The target is a CPCC family cysteine-rich protein from Enterobacterales.

Target sequence: MVIFFYIILKVILWVSNPKMVHQERCLNQLTRWTTGMINNLYPCPCCGKLVFESLGEHDICRNCNWEDDPFQYKNPDRKGGANRMSLNEAREAYQQDKAVI

Starting nanobody, numbered sequentially along the chain: QVQLVESGGGLVQPGGSLRLSCAASGFTLSNAETGWYRQAPGKQRELVARFTTRGKTIYADSVKGRFTISGDNAKNTVYLQMNSLKPEDTAVYYCNAVLITDDEDFEDNFYWGQGTQVTVSS

A model of the two together, with the target as the first chain:
């Protein structure tokens, strides 16, 4: 079945990935991959729309223009990352129909 | 183990109201950003409302003024009050949480509930 092929392929890629050095974390990641394949998208930290195929990779949200910078995600009041605004500033600007930069 | 359990769905007439609940376990709501998403048959899952750590809320345009997201930290529960329901609101509603940790693998801190059905029909 196609679903079994995807699961087996994901397991193979998962075992080859250096991020899988922790056994408990690896099992949790596998569960998320198998349960998340139907949706396949993560929410933008700024606008909440499901637009990203992965998080923390500096992809730019097609809806609100926020760049997914892991530094600004972990530090939501900090400017000086990939975006001129902090994450919380960008969230407020988005809600007011102002530009996110 | 993190779990999100939705409840409160059901069949309701157009113009009616429902309140959805999402009971969280395995983490504290104050350490997470939470939200509600919905998926109608044959459509992609879409944003309904999100609740951020600073108490800010984000709503989809289609639900603004009708739906309200809220939280109760004492019960570790997130709610979605849905008023003035329309047939277009018919969907499975999912609770989502993103835990805020020092972990560099953001996707490991991302959880969905199993969903609760809401049907708006005469």
């Amino acid at each position: 079945m196609v679903i079994f092929f995807y699961i087996i392929l994901k397991v193979i890629l998962w075992v080859s990935n250096p991020k899988m050095v922790h056994q408990e974390r690896c099992l949790n990641q596998l569960t998320r991959w198998t349960t998340g394949m139907i949706n396949n998208l993560y929410p933008c930290p700024c606008c909440g729309k499901l637009v990203f195929e992965s998080l923390g990779e500096h992809d730019i949200c097609r809806n609100c223009n926020w760049e997914d910078d892991p530094f600004q995600y972990k530090n939501p009041d900090r400017k000086g990352g990939a975006n001129r605004m902090s994450l919380n500033e960008a969230r407020e600007a988005y809600q007011q129909d102002k530009a996110v930069i | 183990q993190v779990q999100l359990v939705e409840s409160g769905g059901g069949l309701v007439q157009p113009g009616g109201s429902l309140r959805l609940s999402c009971a969280a376990s395995g983490f504290t709501l104050s350490n997470a950003e939470t939200g509600w998403y919905r998926q109608a048959p044959g459509k992609q899952r879409e944003l309904v409302a999100r609740f951020t750590t600073r108490g800010k809320t984000i709503y989809a345009d289609s639900v603004k003024g009708r739906f309200t997201i809220s939280g109760d930290n004492a019960k570790n529960t997130v709610y979605l009050q849905m008023n003035s329901l329309k047939p277009e609101d018919t969907a499975v509603y999912y609770c989502n949480a993103v835990l805020i940790t020092d972990d560099e693998d953001f996707e490991d801190n991302f959880y969905w509930g199993q969903g609760t059905q809401v049907t708006v029909s005469s």

All structures and binding effects described here are computational predictions, and none was measured experimentally.

## Variant 1: Phe106→Lys

Binding after Phe106→Lys is predicted to be weaker. In the starting binder, this CDR3 ring lies against the target's Leu55, Gly56, Pro70, Tyr73 and Lys74. With lysine, the complex cannot be modelled reliably. A flexible, charged chain is probably a poor substitute for a ring on this largely nonpolar patch, and phenylalanine stays.

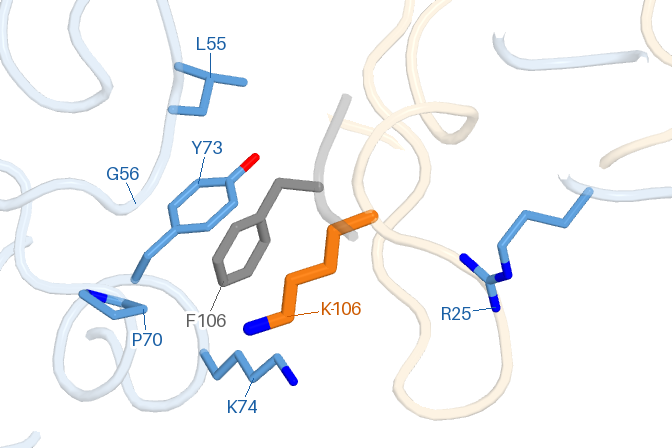
Phe106→Lys, overlaid on the earlier pose near target Leu55, Pro70, Tyr73 and Lys74, with the old side chain gray, the new one orange and target residues blue. Only one of the repeated predictions is pictured each time, with dashes for its possible hydrogen bonds; the text counts only contacts that most of the models share.

## Variant 2: Thr52→Phe

The binder bearing Thr52→Phe is predicted to outperform the best design so far. Both side chains at this CDR2 position rest against the target's Arg91, but a ring offers arginine a broader face, which may explain the gain. The binder's Ile58 also picks up contact with target Tyr94. Phe52 is carried forward.

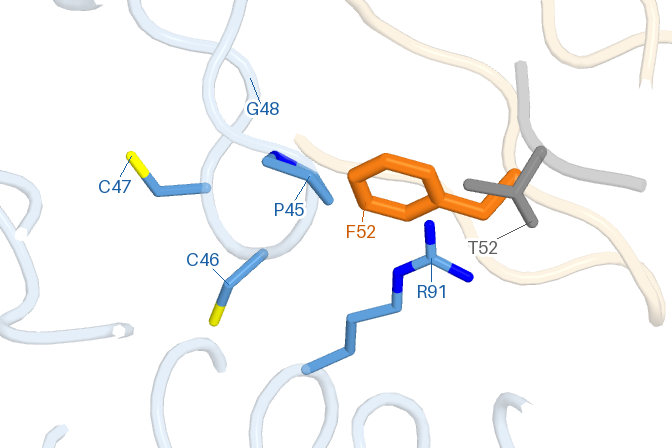
Thr52→Phe beside target Pro45, Cys46, Cys47 and Arg91.

## Variant 3: Lys56→Arg

The Lys56→Arg variant is expected to bind much like the best design so far. In CDR2, lysine forms a salt bridge with the target's Glu92, whereas arginine leans on target Asn88 and hydrogen-bonds to it. One polar contact seems to compensate for the other, and the change is not adopted.

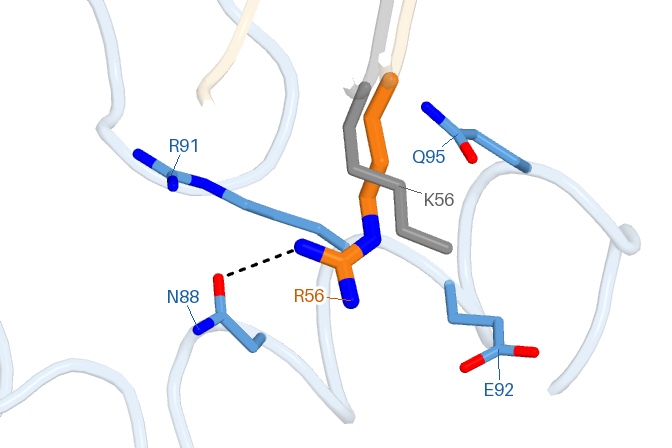
Lys56→Arg near target Asn88, Arg91 and Glu92.

## Variant 4: Lys56→Arg, Thr101→Asp, Asp108→Ile

The predicted outcome for Lys56→Arg, Thr101→Asp and Asp108→Ile, compared with the best design so far, is a large loss. No dependable binding arrangement emerges. Arg56 was neutral alone, so suspicion falls on the CDR3 changes or the combination. Yet Thr101 only grazed the target's Lys74 and Asp108 had no stable partner, so the contacts leave the loss unexplained. None of the changes is kept.

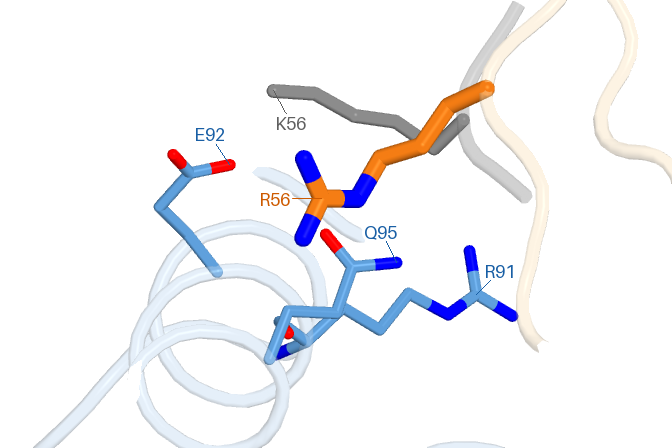
Lys56→Arg, overlaid on the earlier pose near target Arg91, Glu92 and Gln95.

## Variant 5: Phe106→Glu

With Phe106→Glu, predicted binding worsens sharply. The ring that spanned the target's Leu55, Pro70 and Tyr73 is gone, and the binder's placement becomes uncertain. Since both a positive and a negative replacement fare poorly, this site likely calls for nonpolar surface rather than charge. Phe106 remains.

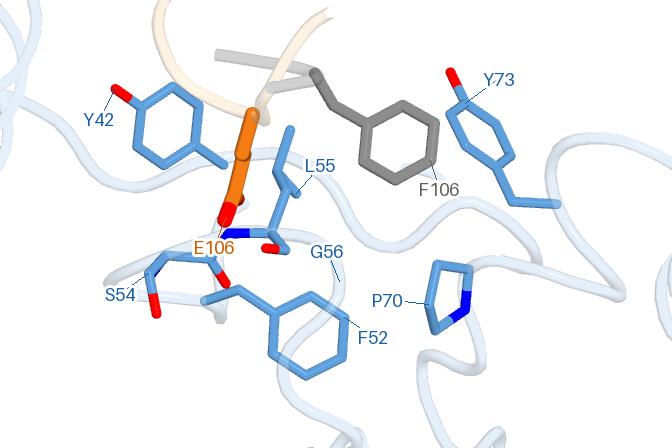
Phe106→Glu, overlaid on the earlier pose near target Leu55, Gly56, Pro70 and Tyr73.

## Variant 6: Phe106→Tyr

Phe106→Tyr has a neutral influence on predicted binding. Tyrosine stays against the target's Leu55 and Tyr73 and adds hydrogen bonds to Asp68 and the Gly56 backbone, but gives up packing with Pro70 and Lys74. Retaining a ring appears to preserve much of the fit, while the new bonds bring no net benefit. The change is set aside.

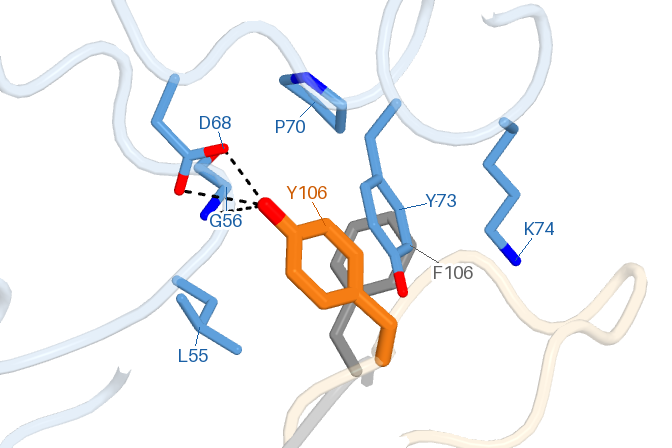
Phe106→Tyr among target Leu55, Gly56, Asp68 and Tyr73.

## Variant 7: Phe52→Thr, Glu104→Gly, Glu107→Asp

Binding after Phe52→Thr, Glu104→Gly and Glu107→Asp is computed to be far weaker, with no trustworthy model of the complex. The first change undoes an earlier gain beside the target's Arg91. In CDR3, Glu104 only brushed target Lys74, while Glu107 lay against Tyr42 and Ser54 and hydrogen-bonded to the Leu55 backbone. Glycine may loosen the loop and aspartate may fit less well, but their effects cannot be separated. All are discarded.

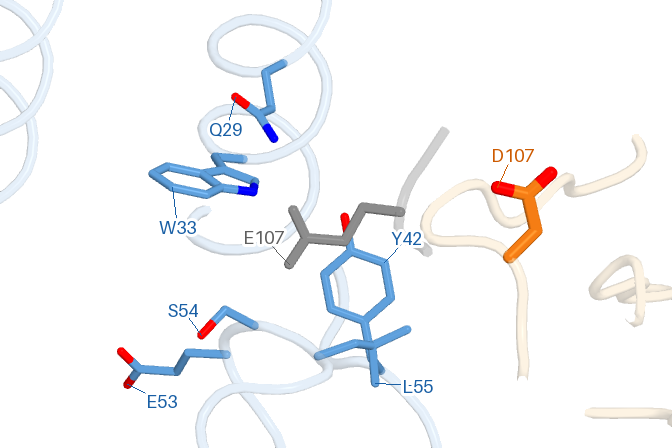
Glu107→Asp, overlaid on the earlier pose near target Tyr42, Ser54 and Leu55.

## Variant 8: Phe110→Asn

The binder bearing Phe110→Asn is predicted to fall far short of the best design so far. This CDR3 phenylalanine covers Tyr42 and Pro43 on a target strand, and with asparagine the binder has no well-defined position. Tyrosine and proline rings are good partners for an aromatic side chain, and a small polar amide probably cannot replace that packing. Phe110 stays.

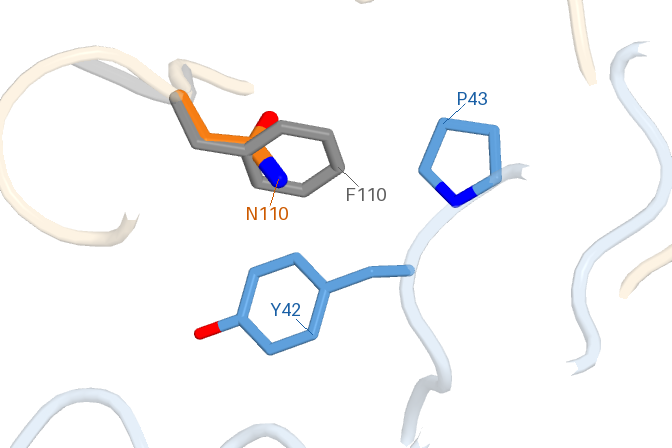
Phe110→Asn, overlaid on the earlier pose beside target Tyr42 and Pro43.

## Variant 9: Asp103→Ala, Asp105→Ser, Phe110→Gly

The variant with Asp103→Ala, Asp105→Ser and Phe110→Gly is a much weaker predicted binder than the best design so far. Again the complex is uncertain. Asp103 had only marginal contact with the target's Lys74, and Asp105 had no lasting contact. Given the asparagine result, removing the ring over target Tyr42 and Pro43 is the likeliest cause, though the lost charges may contribute. These changes are dropped.

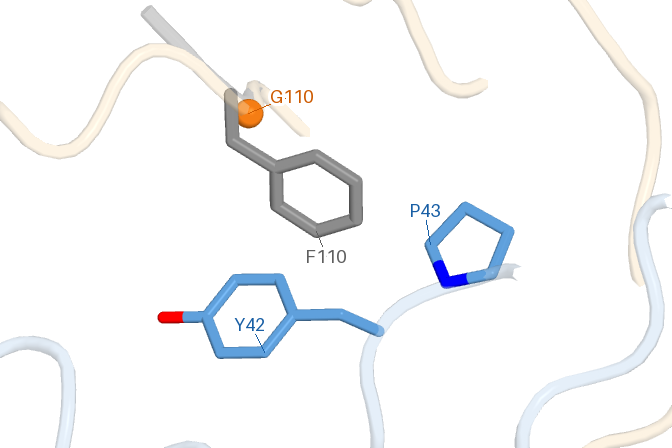
Phe110→Gly, overlaid on the earlier pose beside target Tyr42 and Pro43.

## Variant 10: Thr53→Ser, Arg54→Gly, Asn109→Tyr

The computed outcome for Thr53→Ser, Arg54→Gly and Asn109→Tyr, against the best design so far, is a gain. The contacts do not explain it. In CDR2, Ser53 only skims the target's Pro76 and Arg91, and Gly54 forfeits a salt bridge with target Asp77. Position 109 in CDR3 has no steady partner before or after, and the binder's Phe106 loses contact with target Gly56. An effect on loop shape is possible, but no single change can be credited. All three are carried forward.

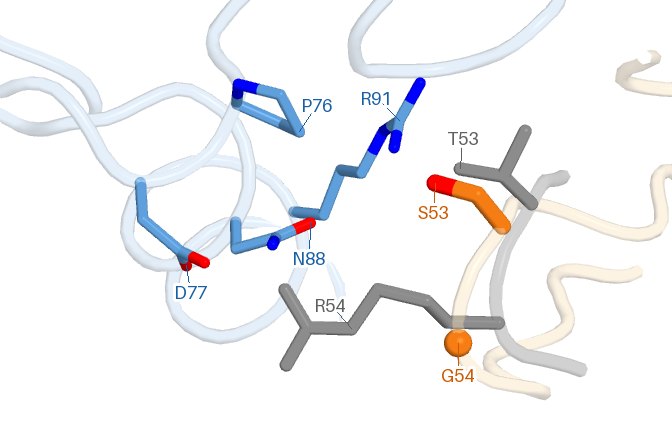
Thr53→Ser and Arg54→Gly near target Pro76, Asp77 and Arg91.

## Variant 11: Val98→Leu

With Val98→Leu, predicted binding improves. Valine at this CDR3 position just reaches the target's Tyr73, and the longer leucine lightly touches Leu55 as well. Elsewhere, the binder's Phe52 gains packing with target Pro45 and Cys46, and Phe106 regains Gly56, although Ile100 leaves Tyr73. The added nonpolar bulk may help seat the neighbouring loops. Leu98 is retained.

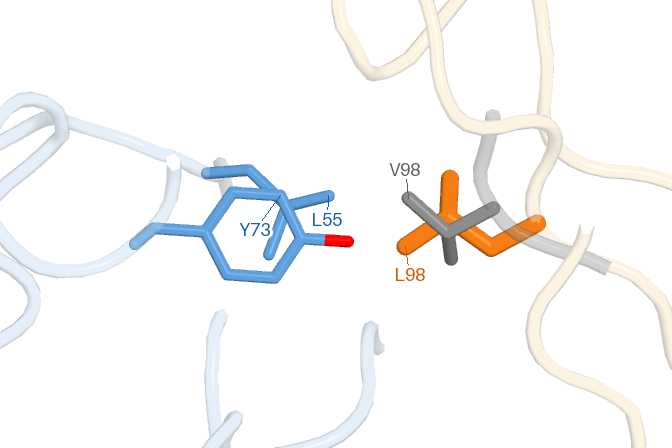
Val98→Leu beside target Leu55 and Tyr73.

## Variant 12: Lys56→Arg, Glu104→Asp

Together, Lys56→Arg and Glu104→Asp are predicted to favor binding. This time Arg56 keeps the salt bridge to the target's Glu92 and also lies along Arg91. Asp104 forms a salt bridge with target Lys74, which the longer glutamate hardly reached. Arg56 was neutral in an earlier design, but its contacts differ here, so either change or both could be responsible. Both are kept.

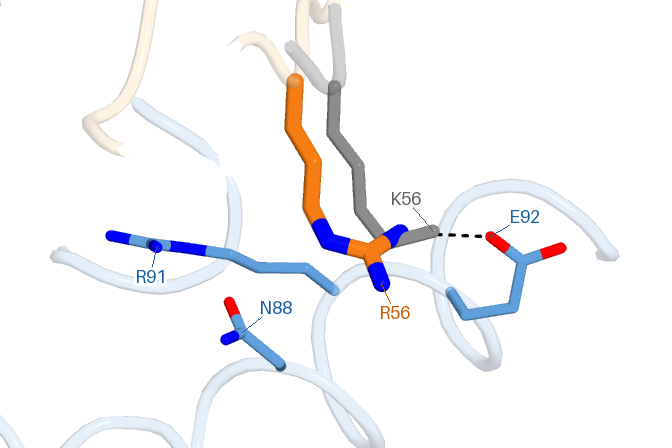
Lys56→Arg near target Asn88, Arg91 and Glu92.

## Variant 13: Phe106→Tyr

Binding after Phe106→Tyr in the updated design is expected to be weaker. Tyrosine again hydrogen-bonds to the target's Asp68 and Gly56 backbone, and it retains the ring's packing except with Lys74. The binder's Glu107 gains contact with target Ser54, but Glu33 loses a hydrogen bond to Tyr73. The hydroxyl's bonds may not repay the cost of shedding water and shifting neighbours, a balance that was even before and is unfavorable here. Phe106 stays.

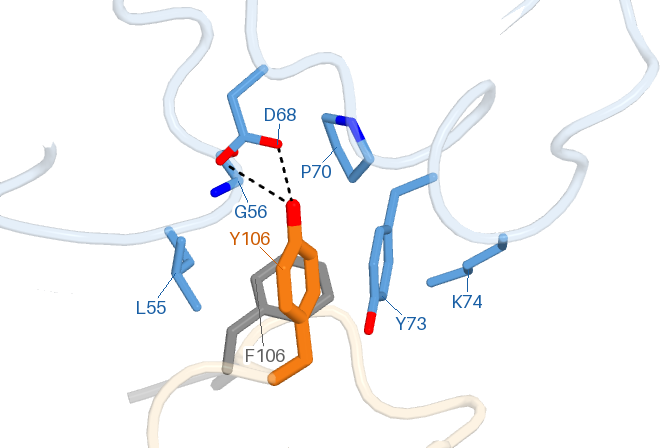
Phe106→Tyr among target Gly56, Asp68, Pro70, Tyr73 and Lys74.

## Variant 14: Phe52→Thr, Glu107→Asp

The binder bearing Phe52→Thr and Glu107→Asp is predicted to perform far worse than the best design so far. Thr52 still meets the target's Arg91 but loses Pro45, while the binder's Thr57 loses its backbone hydrogen bond to target Gln95 and Ile58 leaves Tyr94 and Gln95. Asp107 keeps its hydrogen bond to the target's Leu55 backbone and its contact with Arg32 and Tyr42, but packs against Ser54 instead of Leu55. The losses cluster in CDR2, suggesting that the ring supports that loop, although aspartate may share the cost. Neither change is adopted.

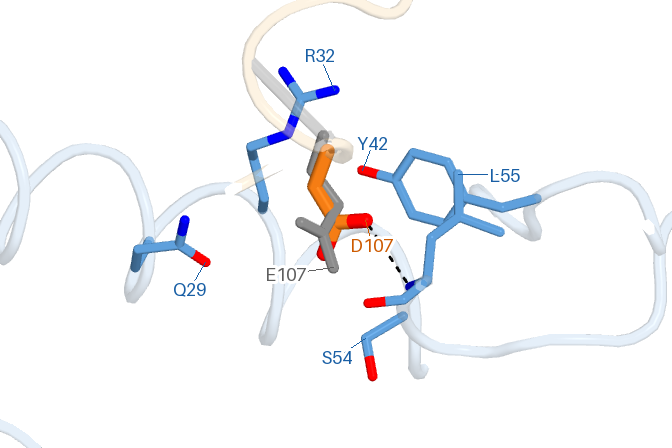
Glu107→Asp near target Arg32, Tyr42, Ser54 and Leu55.

## Variant 15: Asp104→Trp

The Asp104→Trp variant is about equal to the best design so far in predicted binding. The salt bridge to the target's Lys74 gives way to packing against Pro70, Phe71 and Lys74. The binder's Asp103 also gains a backbone hydrogen bond to Lys74, and Glu107 gains contact with target Ser54. Broad aromatic contact apparently substitutes for the charge pair, and Asp104 remains.

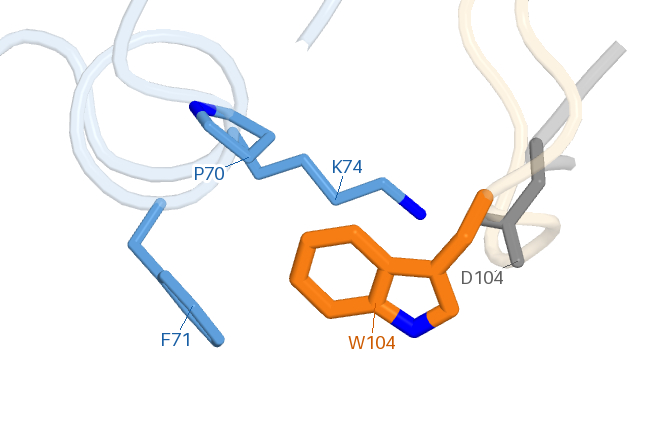
Asp104→Trp beside target Pro70, Phe71 and Lys74.

## Variant 16: Thr57→Gln, Asp104→Leu, Asp108→Ser

The predicted outcome for Thr57→Gln, Asp104→Leu and Asp108→Ser, relative to the best design so far, is a loss. Gln57 preserves the backbone hydrogen bond to the target's Gln95. Leu104 gives up the salt bridge to target Lys74 without tryptophan's broad packing, and Ser108 gives up the one that Asp108 now makes with target Arg32. Those losses plausibly outweigh a new backbone hydrogen bond from the binder's Thr101 to Lys74, though no change is isolated. None is kept.

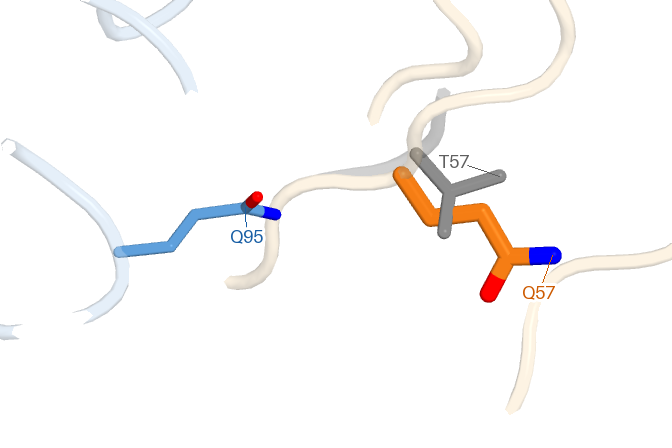
Thr57→Gln beside target Gln95.

## The resulting design

The best design overall is variant 12, which carries Thr52→Phe, Thr53→Ser, Arg54→Gly, Lys56→Arg, Val98→Leu, Glu104→Asp and Asn109→Tyr. It is predicted to bind far better than the starting nanobody, and its interface is modelled with confidence.

Final sequence: QVQLVESGGGLVQPGGSLRLSCAASGFTLSNAETGWYRQAPGKQRELVARFFSGGRTIYADSVKGRFTISGDNAKNTVYLQMNSLKPEDTAVYYCNALLITDDDDFEDYFYWGQGTQVTVSS

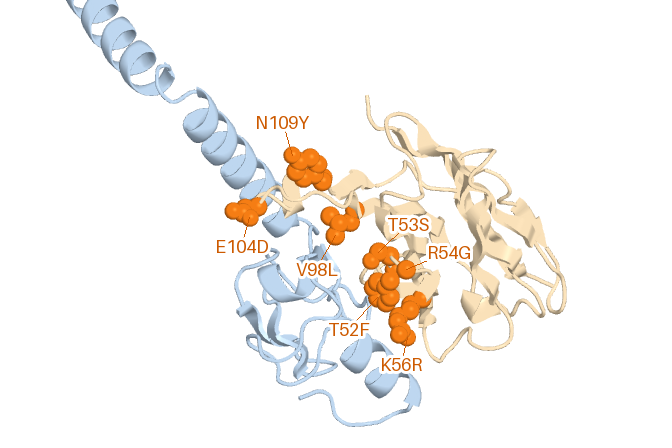
The final complex, with the target pale blue, the binder pale orange and side chains that differ from the start as orange spheres.

## What this target wants from a binder

The predictions favor phenylalanine at three binder positions: 106 on the target patch formed by Leu55, Pro70 and Tyr73, 110 over Tyr42 and Pro43, and 52 against Pro45 and Arg91. Leucine is preferred to valine at 98, beside target Leu55. The binder's framework residues Tyr37, Arg45, Leu47 and Trp112 meet the target's Gly48–Leu50 loop throughout, but their importance is untested.

Around these contacts, the favored design pairs opposite charges. Its Asp103 and Asp105 meet target Arg25, Asp108 meets Arg32, Glu33 meets Arg91, and Arg56 meets Glu92. Position 104 accepts either aspartate paired with target Lys74 or tryptophan packed beside it. Glutamate is the safer choice at 107, although aspartate was never tried there alone.

The predictions argue against charge at 106, small or polar residues at 110, threonine at 52, and combinations that strip several acidic residues from CDR3. They also discourage judging a change by its polar contacts alone: Tyr106 adds hydrogen bonds without improving predicted binding, while the variant that gives up Arg54's salt bridge comes out ahead.